Redesigning a Small Helical Binder for a PKD Domain-Containing Protein

The target was a PKD domain-containing protein from Algoriphagus, possibly one domain of a longer chain: MKKLFLSTILSIFFLGFSTSCSEEDKDNFECAVESGKVDLYHDVDSSDPKTINLELRYVGNHTVLDILWDYGDGTSETVSGKETSHTYADAGNYKVTATFIIQEDSNNFCEFELDENVTAAE
The binder was a 65-residue miniprotein, which began as: SLKGKWTPKQLKSFIKQMAEILIETIQEIIDAIENGEDDDIIIELIQELILYYRIYQKFIEMLNQ

Predicted starting complex, target first:
């Protein structure tokens, strides 16, 4: 009984008869809720002003697959885990993009693309 | 930031659905207190409410982008 609260909330959409939702609308909402559990975070490395430390923060309970990081300087990499670090050759403003999947199981997943503006300093 | 993934119409629907979830979670907390449920259960429900409110705020932020 106690462990069913979260799944009970999802079924409210169909039991209340107050609003009908299609299965497509339900899937969109589930991924929108997951997107609210993820944030992109960065700081400038304490020892190098051209090095940016990056983190994808996820407070949900599903699996974050490998993350494709596009650093905005023409380079990219796929990283296992939620953290990476990048050193820019030149000072400037860059747009970092993280592309990833949050997967509940093989048939239930959400694709996301987050970006973050970072500044590499002299 | 998530750019342009959902339309304003979708975001408004998500905000409404999340508001309904917030109301239900508040009622579950009230019921748990009235029924004398363990503190651990009530704390877990409050943590869920806090998370749902944060998600609700993010939908509003997405709509305002």
């Amino acid at each position: 009984m106690k462990k069913l609260f979260l799944s009970t909330i999802l079924s409210i959409f169909f039991l209340g008869f107050s609003t009908s939702c299609s299965e497509e609308d339900k899937d969109n909402f589930e991924c929108a809720v997951e997107s609210g559990k993820v944030d992109l975070y960065h700081d400038v490395d304490s020892s190098d002003p051209k090095t940016i430390n990056l983190e994808l923060r996820y407070v949900g309970n599903h699996t974050v697959l490998d993350i494709l990081w596009d650093y905005g300087d023409g380079t990219s990499e796929t990283v296992s885990g939620k953290e990476t670090s990048h050193t820019y050759a030149d000072a400037g403003n860059y747009k970092v993009t993280a592309t990833f999947i949050i997967q509940e199981d093989s048939n239930n997943f959400c694709e996301f693309e987050l970006d973050e503006n970072v500044t590499a300093a002299e | 930031s998530l750019k342009g993934k959902w339309t304003p119409k979708q975001l408004k629907s998500f905000i409404k659905q999340m508001a309904e979830i917030l109301i239900e979670t508040i009622q579950e907390i009230i019921d748990a207190i009235e029924n004398g449920e363990d503190d651990d259960i009530i704390i877990e429900l409050i943590q869920e409410l806090i998370l749902y409110y944060r998600i609700y705020q993010k939908f509003i932020e997405m709509l305002n982008q």

All structures and binding outcomes described here were computed; none was measured in a laboratory.

The site centred on a target helix running from Asn28 to Lys37. Its exposed face was mostly greasy, with Phe29, Ala32 and Val33 prominent. Beside it lay a strand from Glu111 to Asp115, where acidic residues alternated with Phe112 and Leu114, and close by were Asp39 and Val59. The binder's leading loop lay along the strand and one end of the helix, with Trp6 against Cys31, Ala32 and Ser35. Its first helix put Phe14 and Gln17 near Phe29. Its second helix put Ile55 and Phe59 against Val33, while Lys58 paired with the oppositely charged Asp39.

1. The first candidate combined three swaps, L2M + F14Y + I55V. Predicted affinity for the target after L2M + F14Y + I55V: improved. Met2 in the loop kept Leu2's contacts with target Ser35, Phe112 and Leu114, and Tyr14 on helix 1 still covered Asn28, Phe29 and Ala32. On helix 2, the smaller Val55 kept Val33 and Gly36 but let go of Lys37. Nearby, binder Arg54 gained a hydrogen bond to the backbone of Gly36 and contact with Val59, while Lys58 lost its backbone hydrogen bonds. The trimmed residue 55 may have eased this exchange, but the three swaps cannot be credited separately. This became the best design so far.

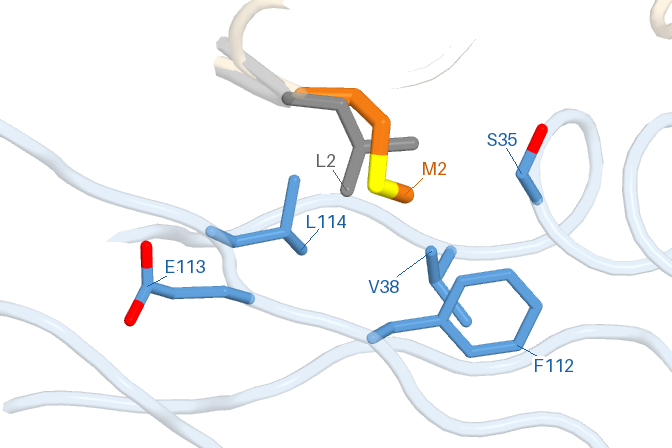
L2M with target residues Ser35, Val38, Phe112, Glu113 and Leu114; the old side chain is gray, the new one orange and the target's residues blue. Each close-up shows one of several predicted models, with close polar atoms joined by dashes; the text follows the consensus of the predictions, so the two can differ.

2. The next candidate carried W6M + E48K + L51E. In this binder, W6M + E48K + L51E was predicted to reduce binding strongly. Trp6 had covered target Cys31, Ala32 and Ser35 from the loop, and Leu51 on helix 2 had touched Lys37; Glu48 had no lasting contact. The model could not place the variant reliably, so its new contacts are unknown. Losing the broad aromatic ring of Trp6 is a plausible cause, but the three swaps came together. The best design so far was kept.

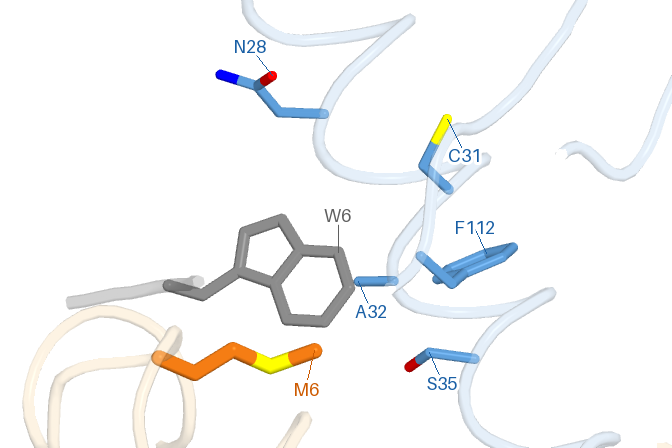
W6M beside target residues Asn28, Cys31, Ala32, Ser35 and Phe112.

3. This candidate made one swap on helix 1, Q17R. Regarding the target, the Q17R variant was predicted to be about as good a binder as the running best. Gln17 rested against target Phe29, and Arg17 did the same. The added positive charge apparently found no partner that mattered, so the best design so far stayed in place.

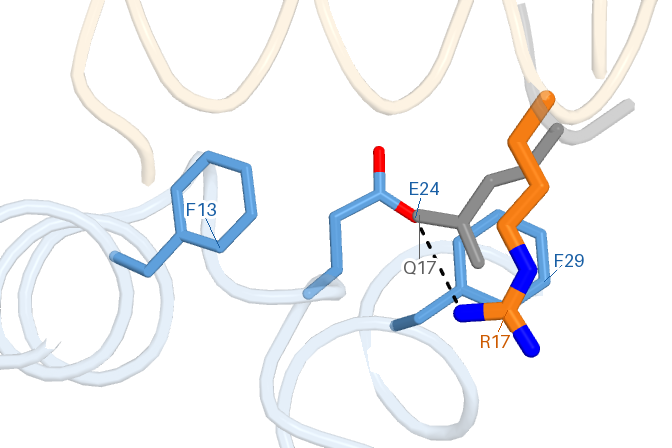
Q17R with target residues Phe13, Glu24 and Phe29.

4. Next came Y14F, also on helix 1. Predicted affinity for the target after Y14F: about unchanged. Both side chains lay against target Asn28, Phe29 and Ala32. The swap removed only a hydroxyl, which suggests that the aromatic ring does most of the work here. The best design so far still carried Tyr14.

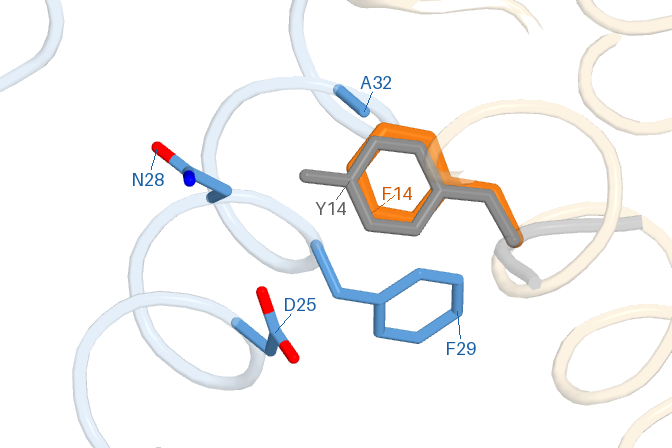
Y14F with target residues Asp25, Asn28, Phe29 and Ala32.

5. The next swap was E28M, further along helix 1. In this binder, E28M was predicted to leave binding about the same. Glu28 had touched target Leu4; Met28 held no lasting contact, and the binder's placement moved somewhat. The old contact was probably marginal, since an acidic side chain gains little from a greasy leucine. The design was not carried forward.

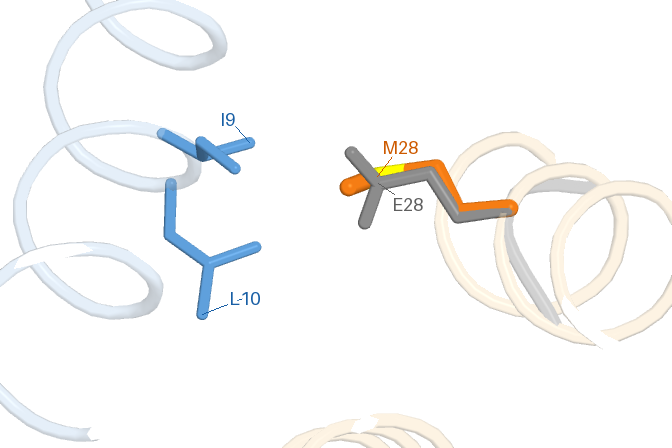
E28M, with the old binder laid onto the new pose, near target residues Ile9 and Leu10.

6. This candidate carried E48Q on helix 2. Regarding the target, the E48Q variant was predicted to be about as good a binder as the running best. Neither Glu48 nor Gln48 kept a lasting contact with the target, so removing the negative charge probably had little to act on. The best design so far did not change.

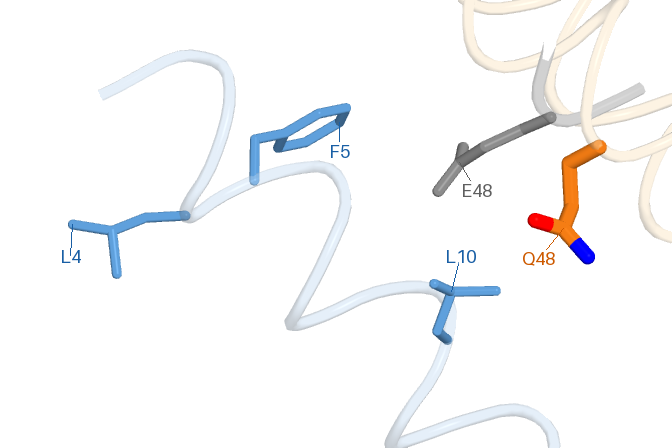
E48Q with target residues Leu4, Phe5 and Leu10.

7. Three swaps were then tried together, Q17E + L51D + R54K. Predicted affinity for the target after Q17E + L51D + R54K: much reduced. Glu17 still touched target Phe29, but Asp51 lost Leu51's contact with Lys37. Arg54 had made a hydrogen bond to the backbone of Gly36, a salt bridge with Asp39 and contact with Val59; Lys54 kept none of these, although it has the same charge. The binder also shifted, bringing its Glu24 against Phe13. Lost contacts on helix 2 may explain the drop, but no single swap can be blamed. The best design so far was retained.

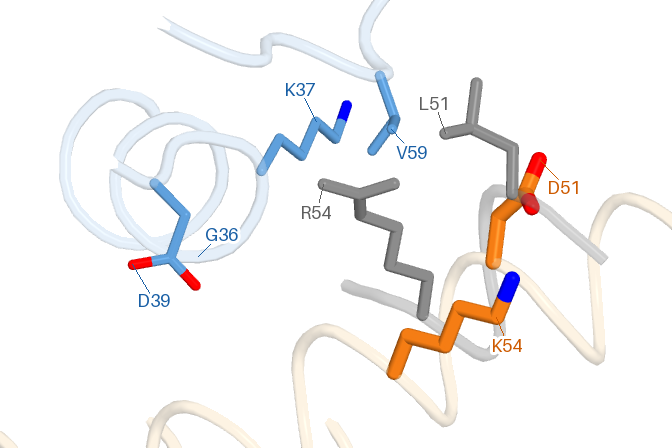
R54K and L51D with target residues Gly36, Lys37, Asp39 and Val59.

8. The candidate here was F59Y, near the end of helix 2. In this binder, F59Y was predicted to reduce binding strongly. Phe59 had sat against target Ala32 and Val33, both greasy. The variant had no reliable placement, so Tyr59's contacts cannot be described. A likely reason is that the added hydroxyl suits this water-poor patch badly. Phe59 stayed in the best design so far.

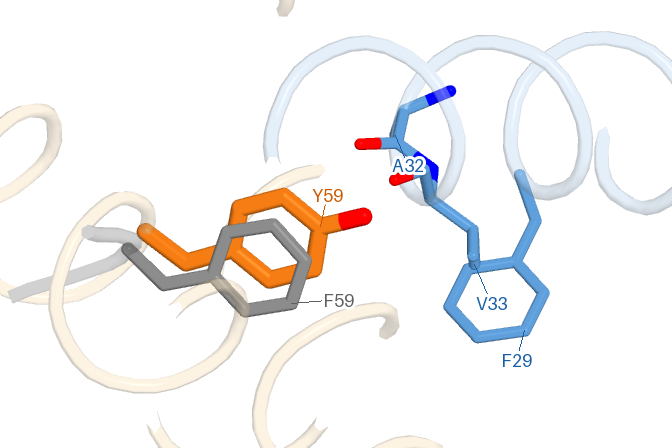
F59Y with target residues Phe29, Ala32 and Val33.

9. Next, L51I was tried on helix 2. Regarding the target, the L51I variant was predicted to be about as good a binder as the running best. Ile51 kept Leu51's contact with target Lys37 and added Val59, while binder Arg54 lost its hydrogen bond to Gly36. Small gains and losses may have cancelled, as the two side chains are equally greasy and alike in size. Leu51 remained in the best design so far.

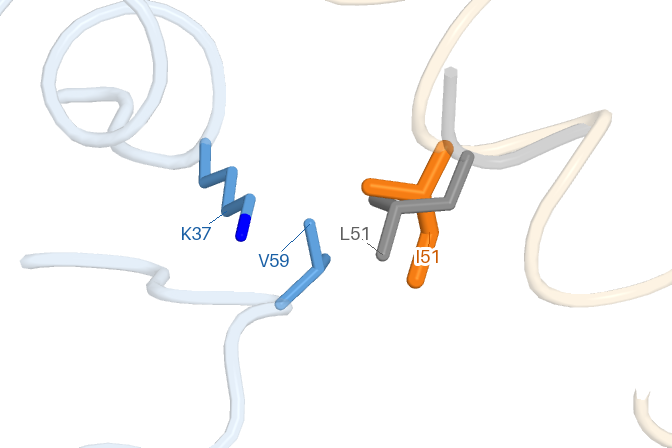
L51I with target residues Lys37 and Val59.

10. This candidate joined Y14R + D40E + E44Q. Predicted affinity for the target after Y14R + D40E + E44Q: much reduced. Tyr14 had covered target Asn28, Phe29 and Ala32, whereas Asp40 and Glu44 had no lasting contact. The model found no trustworthy placement for the variant. Replacing an aromatic ring with a charged chain beside Phe29 is the likeliest cause, though the swaps were not separated. The best design so far stood.

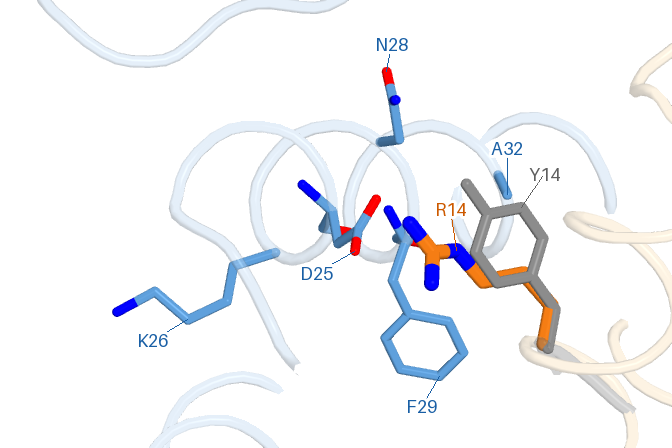
Y14R, with the variant laid onto the earlier design's pose, near target residues Asp25, Lys26, Asn28, Phe29 and Ala32.

11. The same position was then tested alone with Y14A. In this binder, Y14A was predicted to reduce binding strongly. Alanine is too small to replace the ring that had covered target Asn28, Phe29 and Ala32, which probably left this part of the helix poorly filled. The variant's own placement was unreliable. Tyr14 was kept in the best design so far.

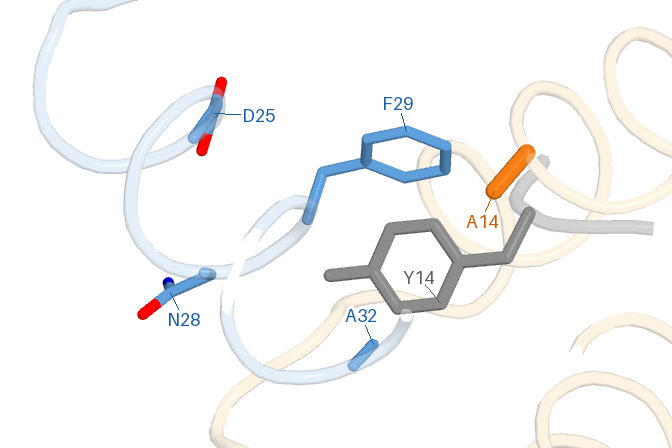
Y14A with target residues Asp25, Asn28, Phe29 and Ala32.

12. This candidate combined Y14F + Y52N + R54H. Regarding the target, the Y14F + Y52N + R54H variant was predicted to be about as good a binder as the running best. Phe14 kept the contacts of Tyr14. On helix 2, Asn52 lost contact with target Leu6, and His54 kept the hydrogen bond to Gly36 but lost Asp39 and Val59. The binder also shifted. The contacts alone do not explain why these losses cost so little. The swaps were not carried forward.

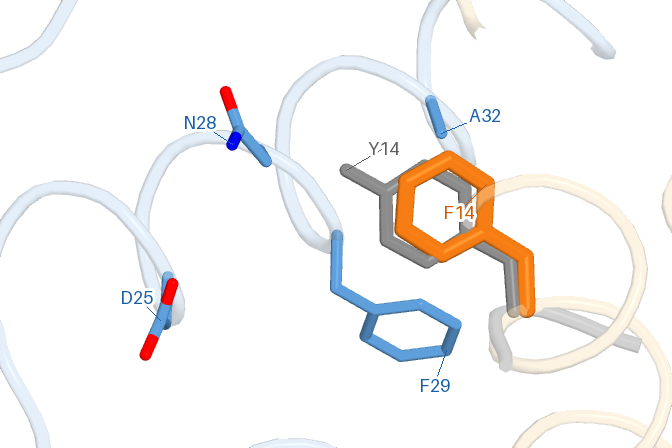
Y14F with target residues Asp25, Asn28, Phe29 and Ala32.

13. Next came E20D on helix 1. Predicted affinity for the target after E20D: about unchanged. Neither Glu20 nor Asp20 held a lasting contact with the target, and the charge was the same, so a neutral result is unsurprising. The best design so far kept Glu20.

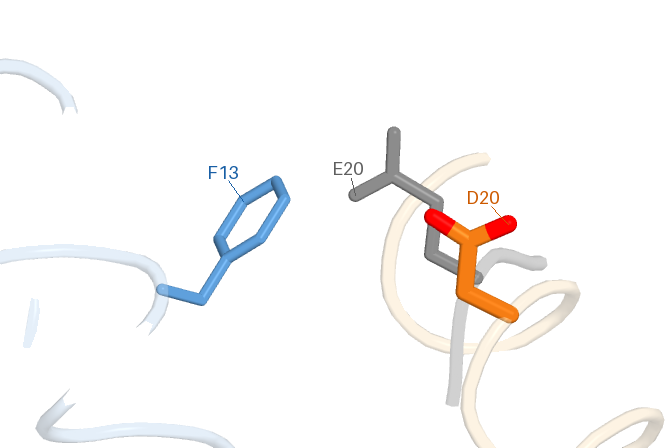
E20D with target residue Phe13.

14. The candidate here was K5R, in the leading loop. In this binder, K5R was predicted to boost binding. Lys5 had made a hydrogen bond to the backbone of target Glu111 and rested against Phe112; Arg5 did both as well, while the binder shifted slightly in place. The listed contacts therefore do not account for the gain. Arginine's broader positive group may simply suit this acidic strand better. The variant became the best design so far.

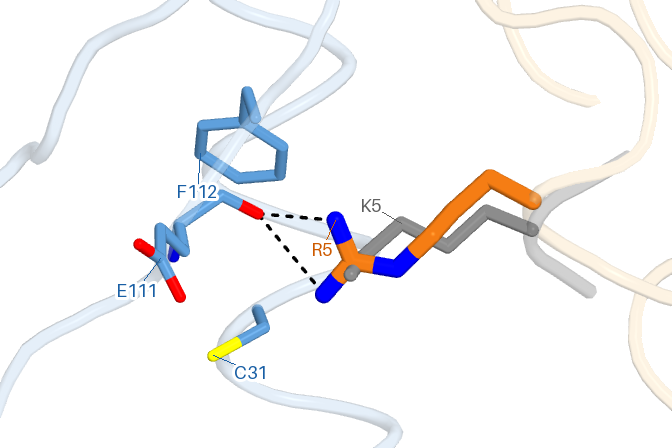
K5R with target residues Cys31, Glu111 and Phe112.

15. Position 6 was then tested alone with W6K. Regarding the target, the W6K variant was predicted to be a much worse binder than the running best. Trp6 had covered target Cys31 and Ala32. Lysine offers no aromatic surface and brings a charge to a largely greasy spot, which probably explains the loss; the variant could not be placed reliably. Trp6 stayed.

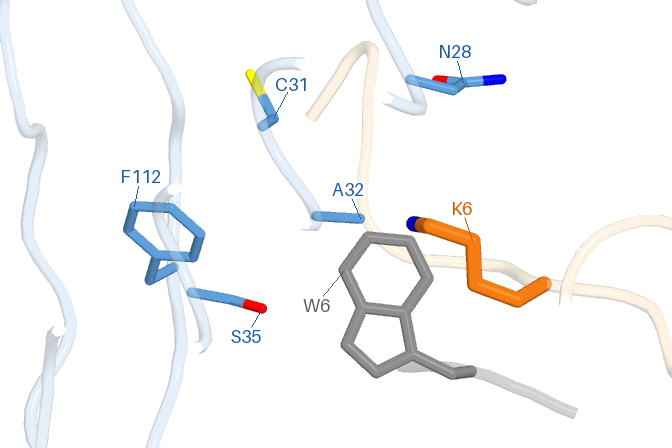
W6K with target residues Asn28, Cys31, Ala32, Ser35 and Phe112.

16. This candidate carried R5E + E24D + L51P. Predicted affinity for the target after R5E + E24D + L51P: much reduced. Arg5 had bonded to the backbone of Glu111 and touched Phe112, Leu51 had touched Lys37, and Glu24 had no lasting contact. No dependable placement emerged. A negative charge beside Glu111 and a proline within helix 2 are both plausible culprits, and this candidate cannot tell them apart. The best design so far was unchanged.

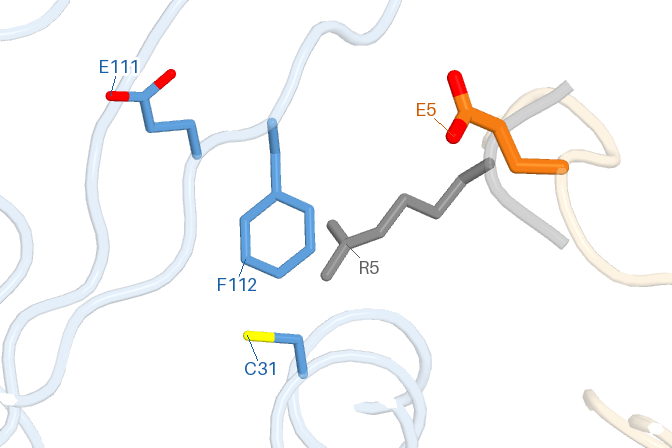
R5E with target residues Cys31, Glu111 and Phe112.

The overall best was the K5R candidate, which also carried L2M, F14Y and I55V. It was predicted to bind far better than the starting design. Its sequence was: SMKGRWTPKQLKSYIKQMAEILIETIQEIIDAIENGEDDDIIIELIQELILYYRVYQKFIEMLNQ

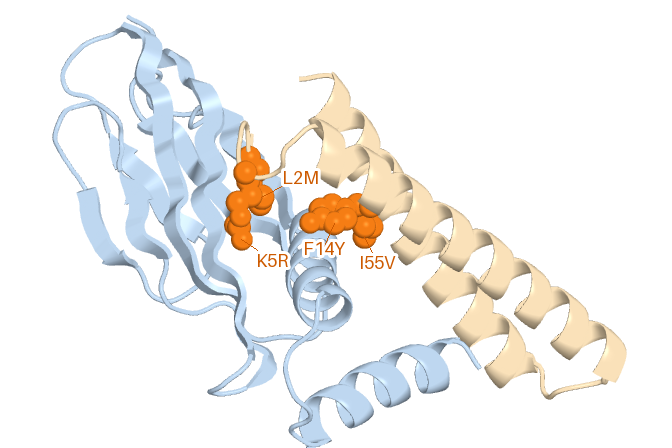
The whole final complex, with the target pale blue, the binder pale orange, and the side chains that differ from the start shown as orange spheres.

What does this target want from a binder? The predictions favor a large aromatic side chain at position 14, against Asn28, Phe29 and Ala32. Tyrosine and phenylalanine served about equally well, while alanine alone was costly. They also favor tryptophan at position 6, over Cys31 and Ala32, and phenylalanine at 59, over Ala32 and Val33, where even one extra hydroxyl was predicted to hurt.

At position 5, beside Glu111 and Phe112, a positive side chain suited the site, with arginine preferred to lysine. Glutamate there appeared only in a poor combination, so its own cost is uncertain. At 51, leucine and isoleucine were interchangeable; acidic residues and proline appeared only in poor combinations, which makes them risky rather than proven harmful. Methionine at 2 and valine at 55 belonged to a successful trio, but their separate value is unknown.

Arg54 reached Gly36, Asp39 and Val59 in the final design, yet histidine was tolerated there in one combination, so it looks useful rather than essential. Position 17 accepted arginine, and single swaps at 20, 28 and 48 changed little. The predictions favor protecting the aromatic contacts first, keeping positive charge near Glu111, and avoiding small or charged replacements at the greasy centre.